# Designing a minibinder against TsaE

The target is the tRNA threonylcarbamoyladenosine biosynthesis protein TsaE from Candidatus Woesebacteria.

Target sequence: MEIFTKSAAETKEAGKRFANDLIKSEKTHLTAALIGDLGSGKTTFVQGFAECLGINQRILSPTFILMRKYLVTNFPDRFKGLYHVDFYRIPENPHEEARNLGLFELWGQVGNIVLIEWGEKVKDLLPLDSYLVEFKHQGQGIRNIAVNTLKR

Starting binder: MEEELTEEELELEELLGRMLYEETEEAEKTGDAEAALKTLEEMKPVILKLQSVNLYFAYRYYRRRLRRFRRRQ

This is the structural model for those sequences.
Amino acid sequence: MEIFTKSAAETKEAGKRFANDLIKSEKTHLTAALIGDLGSGKTTFVQGFAECLGINQRILSPTFILMRKYLVTNFPDRFKGLYHVDFYRIPENPHEEARNLGLFELWGQVGNIVLIEWGEKVKDLLPLDSYLVEFKHQGQGIRNIAVNTLKR
Amino acid sequence: MEEELTEEELELEELLGRMLYEETEEAEKTGDAEAALKTLEEMKPVILKLQSVNLYFAYRYYRRRLRRFRRRQ
């Protein structure tokens, strides 16, 4: 999936599309690294994703608390929770920090959706079936959001 | 707490999270992990009263990070 966006509303819609693709896929888990500079739309993308799953709570990047779990109740036999993680404030040596956050026990597990802002910091640690969502400035106010799989 | 925090509770959660981060960063700059760990212990009752699982997890993360920093000195 590759989407060009010109507004926050369009970036949110891209997040909804990614969640809908997950729902259609019959998968029971997802891990995605969200990669892009400050203000690139990562949290807005998460808002759209979460809304598509029926999560209507206010979504804020968990910059200082590092991780926030939301219950996923609309798909009781497939998904248990959405974990919104932010590595912006995590120091170097991401393996120790990922372990201390308990990510090795969360990602790749049935029922768990894990979205990691600044996820390039843990790219080498991600499950092999993870996604990379890259946010790039395209010029003239346009953003490019590209979703690729980690493996292949 | 149930599934959601009120708006006021979310603001407090964010403030406390920022305080945890700032105490930890300052300690790592100055080398004084003991003072920061003391401060975190003083924050713990307030953190527990909010009944935020996410904030309590953050508290434990920063406590671990400070203890690791202390050992490496």

Every structure and outcome here is a computational prediction, with nothing measured in the lab.

## G17A

Gly17, in the binder's first helix, only grazes the target's Phe64 and Ile65. Replacing it with alanine is predicted to be advantageous, and the substitution is kept.

Ala17 rests against both hydrophobic residues, and binder Glu13 and Asn54 now also reach target Ile65. The added methyl group probably fills a small gap, and may steady the helix too.

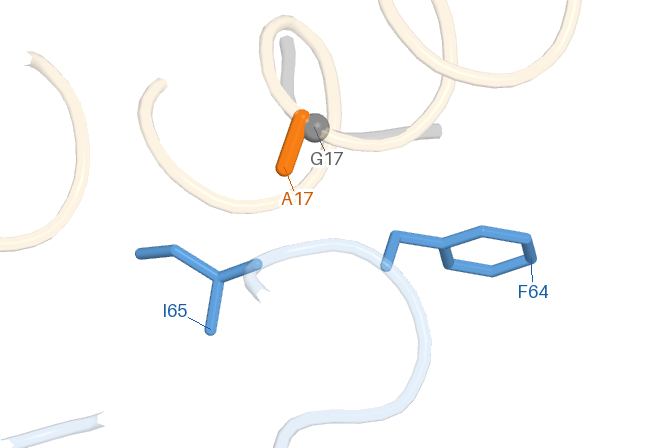
G17A beside target Phe64 and Ile65, with the old side chain in gray, the new one in orange and target residues in blue. Only one of the repeated predictions is pictured each time, with dashes for its possible hydrogen bonds; a bond that most other predictions lack is treated as absent in the text.

## E3Y, E4V and E13D

In the binder's opening loop, Glu3 has no lasting contact and Glu4 brushes target Gln57. Glu13, in helix 1, touches target Ile65 and forms a salt bridge with target Arg68. The calculation favors this variant, so all three substitutions carry forward.

Tyr3 lies against target Lys69 and Leu71, Val4 stays peripheral, and Asp13 keeps the salt bridge while leaving Ile65. Binder Leu10 gains target Leu60, and binder Glu14 pairs with target Arg68. The tyrosine may anchor the loop, though the gain belongs to the substitutions as a group.

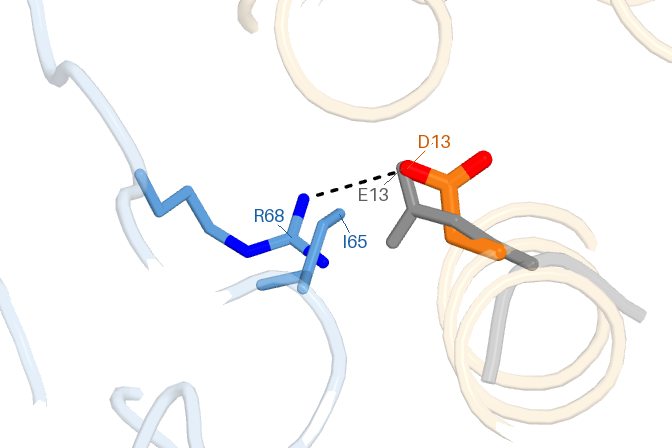
E13D with target Ile65 and Arg68.

## R18K, K29R and R64G

Binder Arg18 leans on target Phe64, binder Lys29 has no steady partner, and Arg64 in binder helix 3 hydrogen-bonds to the backbone of target Asn100. The substitutions are predicted to be tolerated, with no clear gain, and are not kept.

Lys18 still meets Phe64, suggesting that either long side chain serves. Gly64 loses the hydrogen bond, which may be dispensable or offset by new contacts, such as a salt bridge from binder Glu11 to target Arg58.

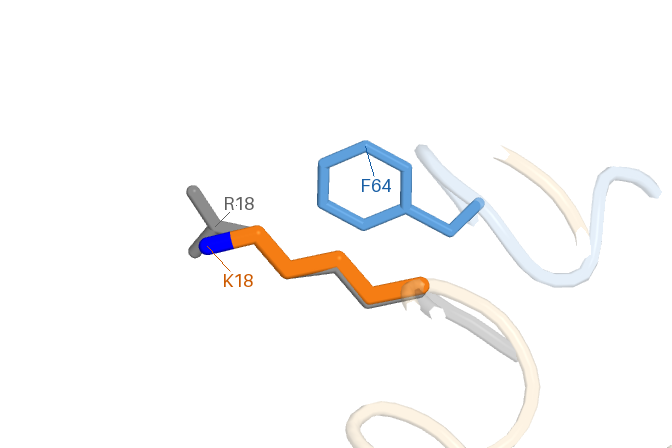
R18K next to target Phe64.

## E7Q, Y21W and N54W

Binder Glu7 pairs with target Arg58, binder Tyr21 contacts target Phe64 and Arg89, and binder Asn54 touches target Arg68 while hydrogen-bonding to the backbone of target Lys69. Predicted affinity is lower than for the best design so far.

Trp54 spreads across target Ile65, Met67, Arg68, Lys69 and Tyr83, but the backbone bond is gone. So are position 7's salt bridge, position 21's hydrogen bond to Arg89 and binder Tyr3's contacts. Extra bulk seems a poor trade for these specific interactions.

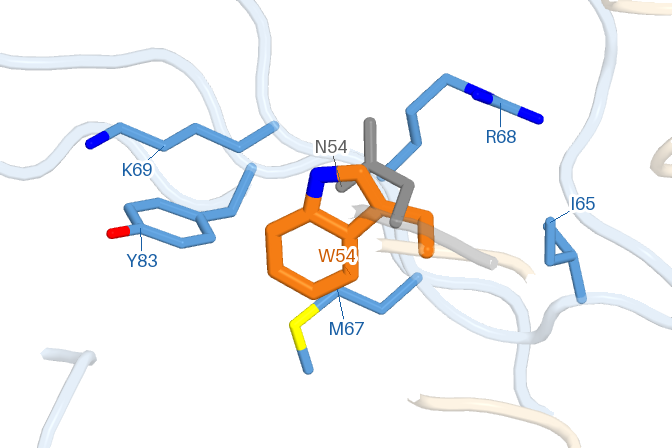
N54W among target Ile65, Met67, Arg68, Lys69 and Tyr83.

## L5S, A17V and R65K

Leu5 in the binder's loop skims target Gln57 and Arg68, binder Ala17 sits against target Phe64 and Ile65, and binder Arg65 rests on target Pro91. By the model, this variant is far less likely to bind.

No reliable bound arrangement emerges, so contacts cannot explain the result. Branched valine might crowd position 17, but its effect cannot be separated from the others.

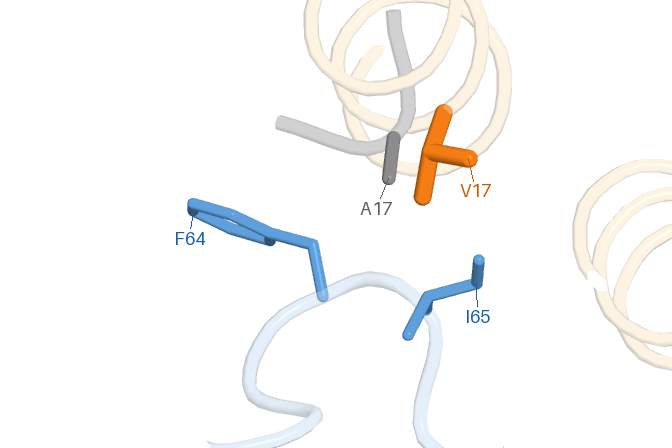
A17V with target Phe64 and Ile65.

## Y3V, E7Q and R65T

These substitutions replace binder Tyr3 on target Lys69 and Leu71, binder Glu7 at target Arg58, and binder Arg65 on target Pro91. Together they are computed to be strongly unfavorable.

Val3 and Thr65 make no lasting contact, and Gln7 touches Arg58 without a salt bridge. Binder Tyr61 also loses its hydrogen bond to target Glu97. Shorter reach and lost charge pairing probably add up.

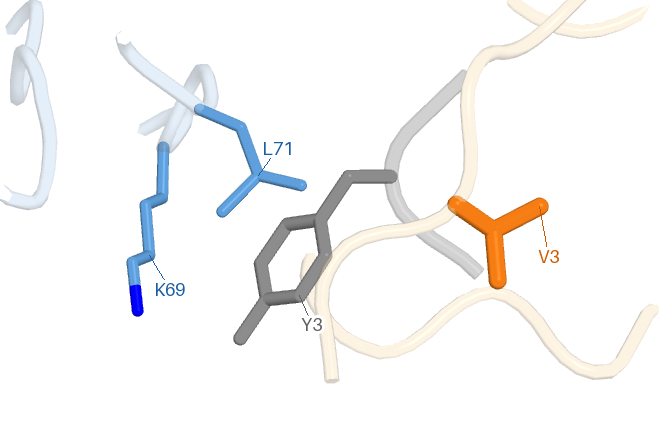
Y3V with target Lys69 and Leu71.

## Y3D, Y61F and R65L

Binder Tyr3 and Arg65 change alongside Tyr61, a helix 3 residue that nestles among target Leu66, Glu97, Asn100 and Leu101 and hydrogen-bonds to Glu97. The calculation strongly disfavors the combination.

Leu65 retains target Pro91, but Asp3 makes only glancing contact. Phe61, lacking the hydroxyl, loses the hydrogen bond and trades Asn100 and Leu101 for target Ile90. Binder Asn54, Phe57 and Tyr62 lose contacts too, suggesting that helix 3 sits less well.

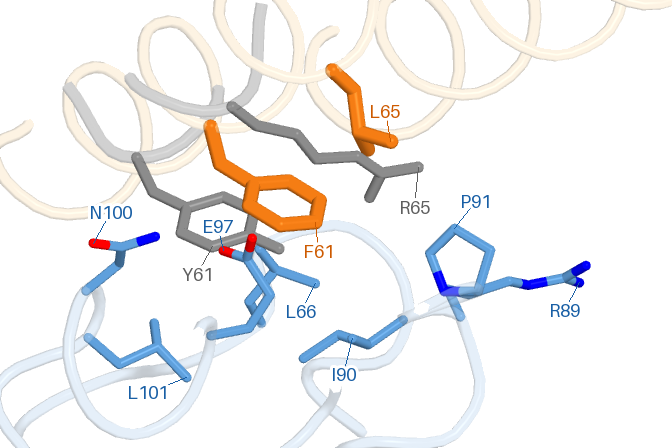
Y61F and R65L with target Leu66, Arg89, Ile90, Pro91, Glu97, Asn100 and Leu101.

## Y3F, Y61A and R65K

The same binder positions take different replacements: Tyr3 by target Lys69 and Leu71, Tyr61 by target Leu66 and Glu97, and Arg65 by target Pro91. Predicted affinity is much lower.

Phe3 merely brushes target Gln57, Ala61 scarcely reaches target Asn100 and Leu101, and Lys65 shifts to Glu97. Removing the ring at position 61 plausibly leaves a hollow, although all three substitutions may contribute.

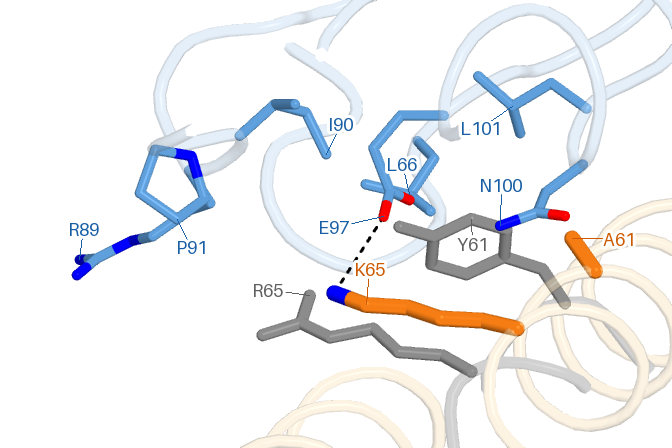
Y61A and R65K with target Leu66, Arg89, Ile90, Pro91, Glu97, Asn100 and Leu101.

## A17M

Binder Ala17, tucked against target Phe64 and Ile65, becomes methionine. This is predicted to be highly damaging.

Met17 keeps Ile65 but leaves Phe64 for target Arg68. Binder Glu14 loses its salt bridge to that arginine, and binder Tyr3 comes off the target. The site apparently has room for a methyl group but cannot take a long side chain without disruption.

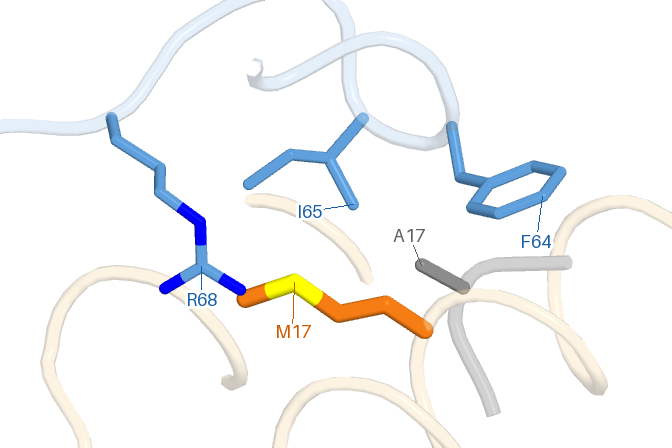
A17M beside target Phe64, Ile65 and Arg68.

## E14M

Glu14 in binder helix 1 touches target Leu60 and forms a salt bridge with target Arg68. With methionine there, the design is much less likely to bind, by the model.

Met14 preserves the Leu60 contact but cannot pair with the arginine. As this is the only substitution, the negative charge is probably what matters.

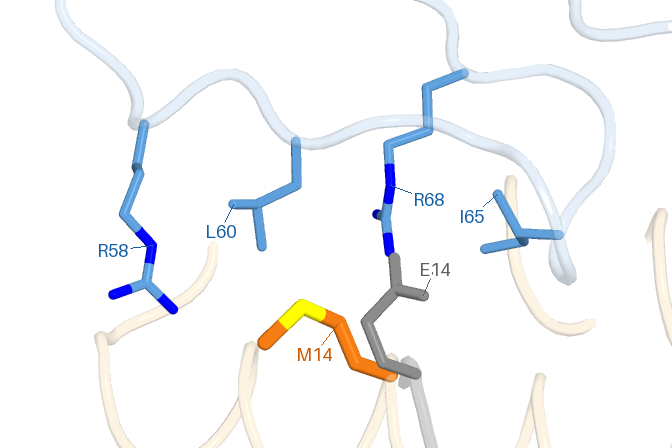
E14M with target Arg58, Leu60, Ile65 and Arg68.

## A58M

Ala58 in binder helix 3 sits against target Ile65. Lengthening it to methionine is computed to be unfavorable.

Met58 keeps Ile65 and adds target Leu66 and Leu101, so the contacts alone do not explain the decline. One possibility is that the larger residue strains an already close fit.

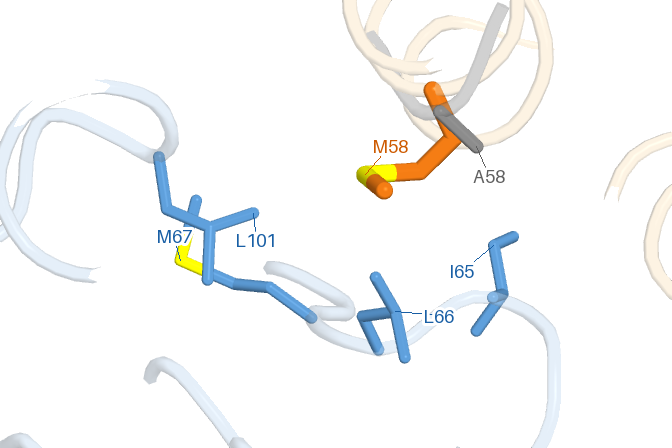
A58M among target Ile65, Leu66, Met67 and Leu101.

## Y61L

Here binder Tyr61, which contacts target Leu66, Glu97, Asn100 and Leu101, changes alone. Leucine is strongly disfavored by the calculation.

Leu61 retains the other partners but neither touches nor hydrogen-bonds to Glu97, and binder Arg68 fits less closely against target Glu96. Hydrophobicity alone seems insufficient. A need for tyrosine's reach and hydroxyl would also fit the earlier variants carrying phenylalanine and alanine.

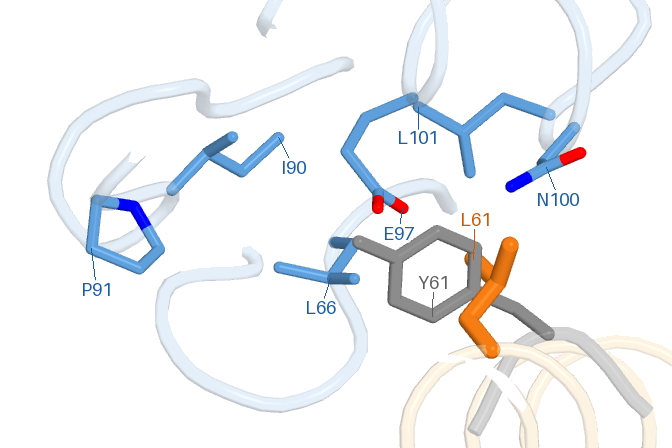
Y61L with target Leu66, Ile90, Pro91, Glu97, Asn100 and Leu101.

## Y3E, E7N and D13I

Binder Tyr3 lies on target Lys69 and Leu71, while binder Glu7 and Asp13 pair with target Arg58 and Arg68, respectively. Replacing all three leaves predicted affinity far below that of the best design so far.

Glu3 and Asn7 find no stable partners, and Ile13 only skims target Ile65 and Arg68. Losing the loop contact together with these salt bridges probably loosens this end of the binder.

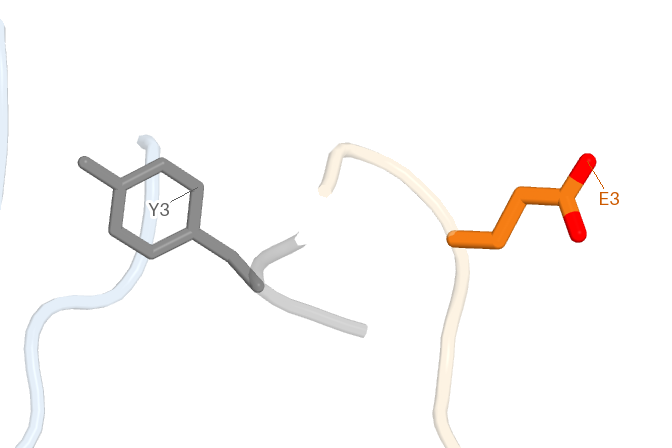
Y3E, with the old binder overlaid on the new pose and no target residue near enough to draw.

## F57V, Y62D and R65E

In binder helix 3, Phe57 covers target Met67 and Leu101, Tyr62 touches target Leu66 and hydrogen-bonds to the backbone of target Phe64, and Arg65 meets target Pro91. The variant is predicted to be severely damaging.

Asp62 gains a salt bridge with target Arg89 but gives up the tyrosine's contacts. Val57 hardly reaches Leu101, and Glu65 lands near the likewise negative target Glu97. Lost aromatic packing and charge repulsion likely outweigh the new pairing.

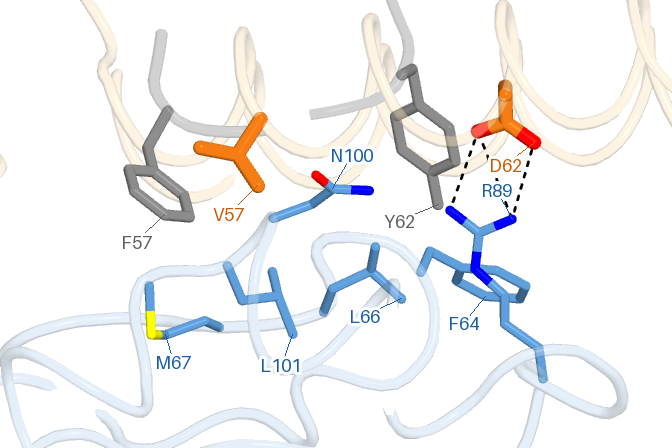
F57V and Y62D with target Phe64, Leu66, Met67, Arg89, Asn100 and Leu101.

## Y3F

This substitution removes only the hydroxyl from binder Tyr3, which rests on target Lys69 and Leu71. The calculation disfavors it.

Phe3 has no lasting contact with the target, so a ring alone appears inadequate. The hydroxyl may help position the side chain, although no hydrogen bond from it to the target is seen.

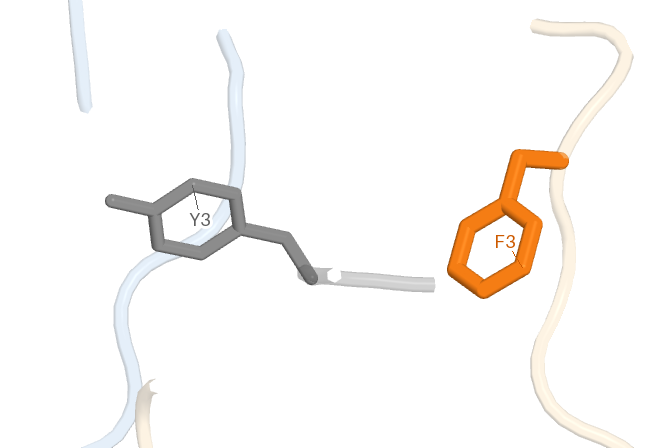
Y3F, with the old binder superimposed on the new pose and no target residue within drawing range.

## L5D

Binder Leu5, in light contact with target Gln57 and Arg68, becomes aspartate. The result is computed to be very unfavorable.

Asp5 does form a salt bridge with target Arg68, but binder Tyr3 leaves target Lys69 and Leu71, and binder Phe57 leaves target Leu101. The new attraction may pull the loop out of place, toward an arginine that already has acidic partners.

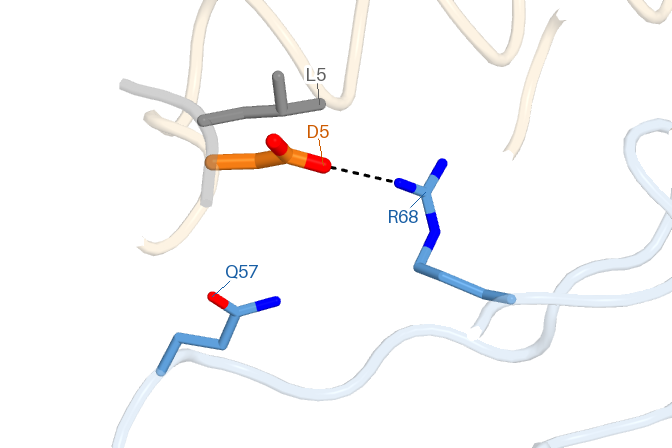
L5D beside target Gln57 and Arg68.

## E2K, E34D and R60K

The binder's Glu2 in the loop, Glu34 in helix 2 and Arg60 in helix 3 all lack steady target contacts. By the model, this variant is more likely to bind, and it becomes the best design so far.

None of the new residues engages the target either, so direct contacts do not explain the gain. A shift in overall charge or in the binder's own conformational preferences might contribute.

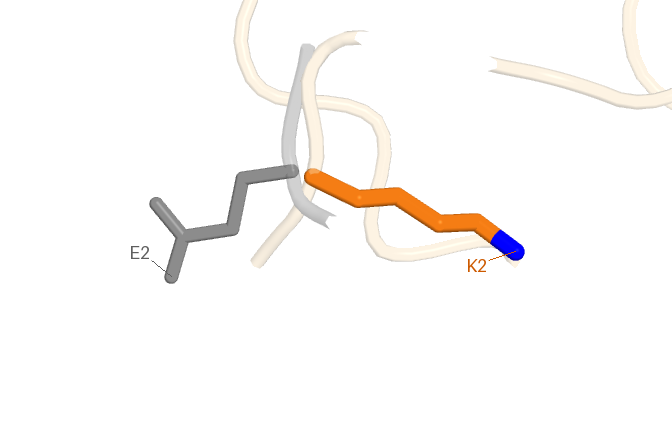
E2K, with no target residue close enough to draw.

## D13E, A17M and R68Q

Binder Asp13 pairs with target Arg68, and binder Ala17 touches target Phe64 and Ile65. The binder's own Arg68 forms salt bridges with target Glu96 and Glu97. Predicted affinity is much lower with these substitutions.

Glu13 keeps its salt bridge, Met17 loses Phe64, and Gln68 exchanges its charge pairs for a hydrogen bond to target Asn100. A17M was already damaging alone in the model, making it a likely contributor, and the lost positive charge may add to the cost.

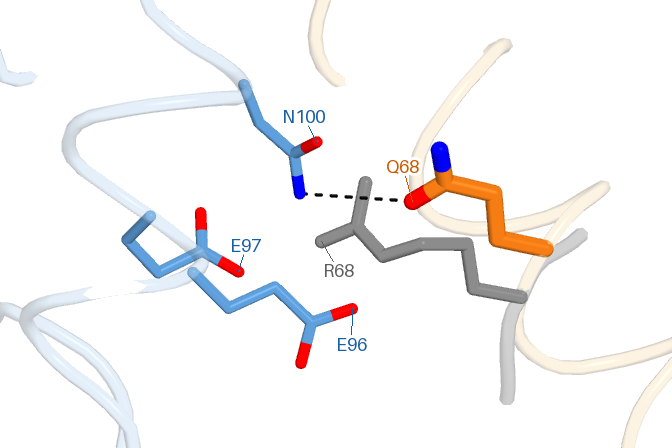
Binder R68Q with target Glu96, Glu97 and Asn100.

## The best design: E2K, E3Y, E4V, E13D, G17A, E34D and R60K

The calculation strongly favors this design over the starting binder and predicts its interface with confidence.

Final sequence: MKYVLTEEELELDELLARMLYEETEEAEKTGDADAALKTLEEMKPVILKLQSVNLYFAYKYYRRRLRRFRRRQ

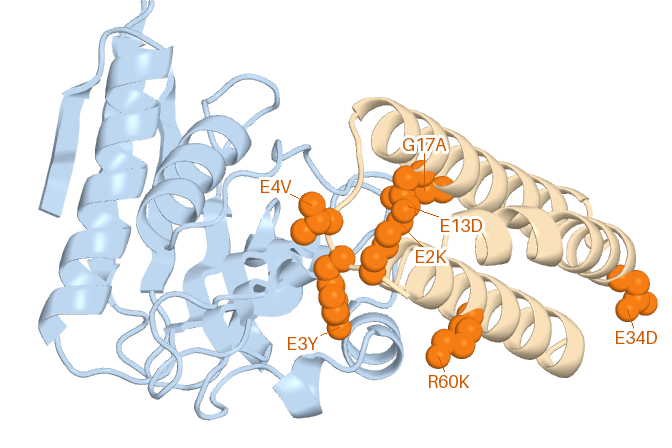
The whole final complex, with the target in pale blue, the binder in pale orange and side chains that differ from the start as orange spheres.

## What TsaE wants from a binder

The predictions favor small side chains facing target Phe64 and Ile65. Alanine beats both glycine and methionine at binder position 17, and beats methionine at 58. Around them, the binder's aromatic Tyr21, Phe57 and Tyr62 cover target Phe64, Leu66, Met67 and Leu101, though none is tested alone. Single substitutions support tyrosine at binder position 61, where it combines packing with a hydrogen bond to target Glu97, and at position 3, against target Lys69 and Leu71.

The favored designs also match the target's charges. Acidic binder residues at 7, 13 and 14 face target Arg58 and Arg68, with the clearest evidence for Glu14. Binder arginines at 68 and 72 face the acidic patch of target Glu96 and Glu97. These designs also retain binder Asn54, bonded to the target backbone, and binder Arg65 on target Pro91.

The predictions argue against bulk at binder positions 17 and 58, replacing Tyr3 or Tyr61, removing the charge at 14, and aspartate at 5. Added contacts are no guarantee of higher predicted affinity, especially when they displace existing ones.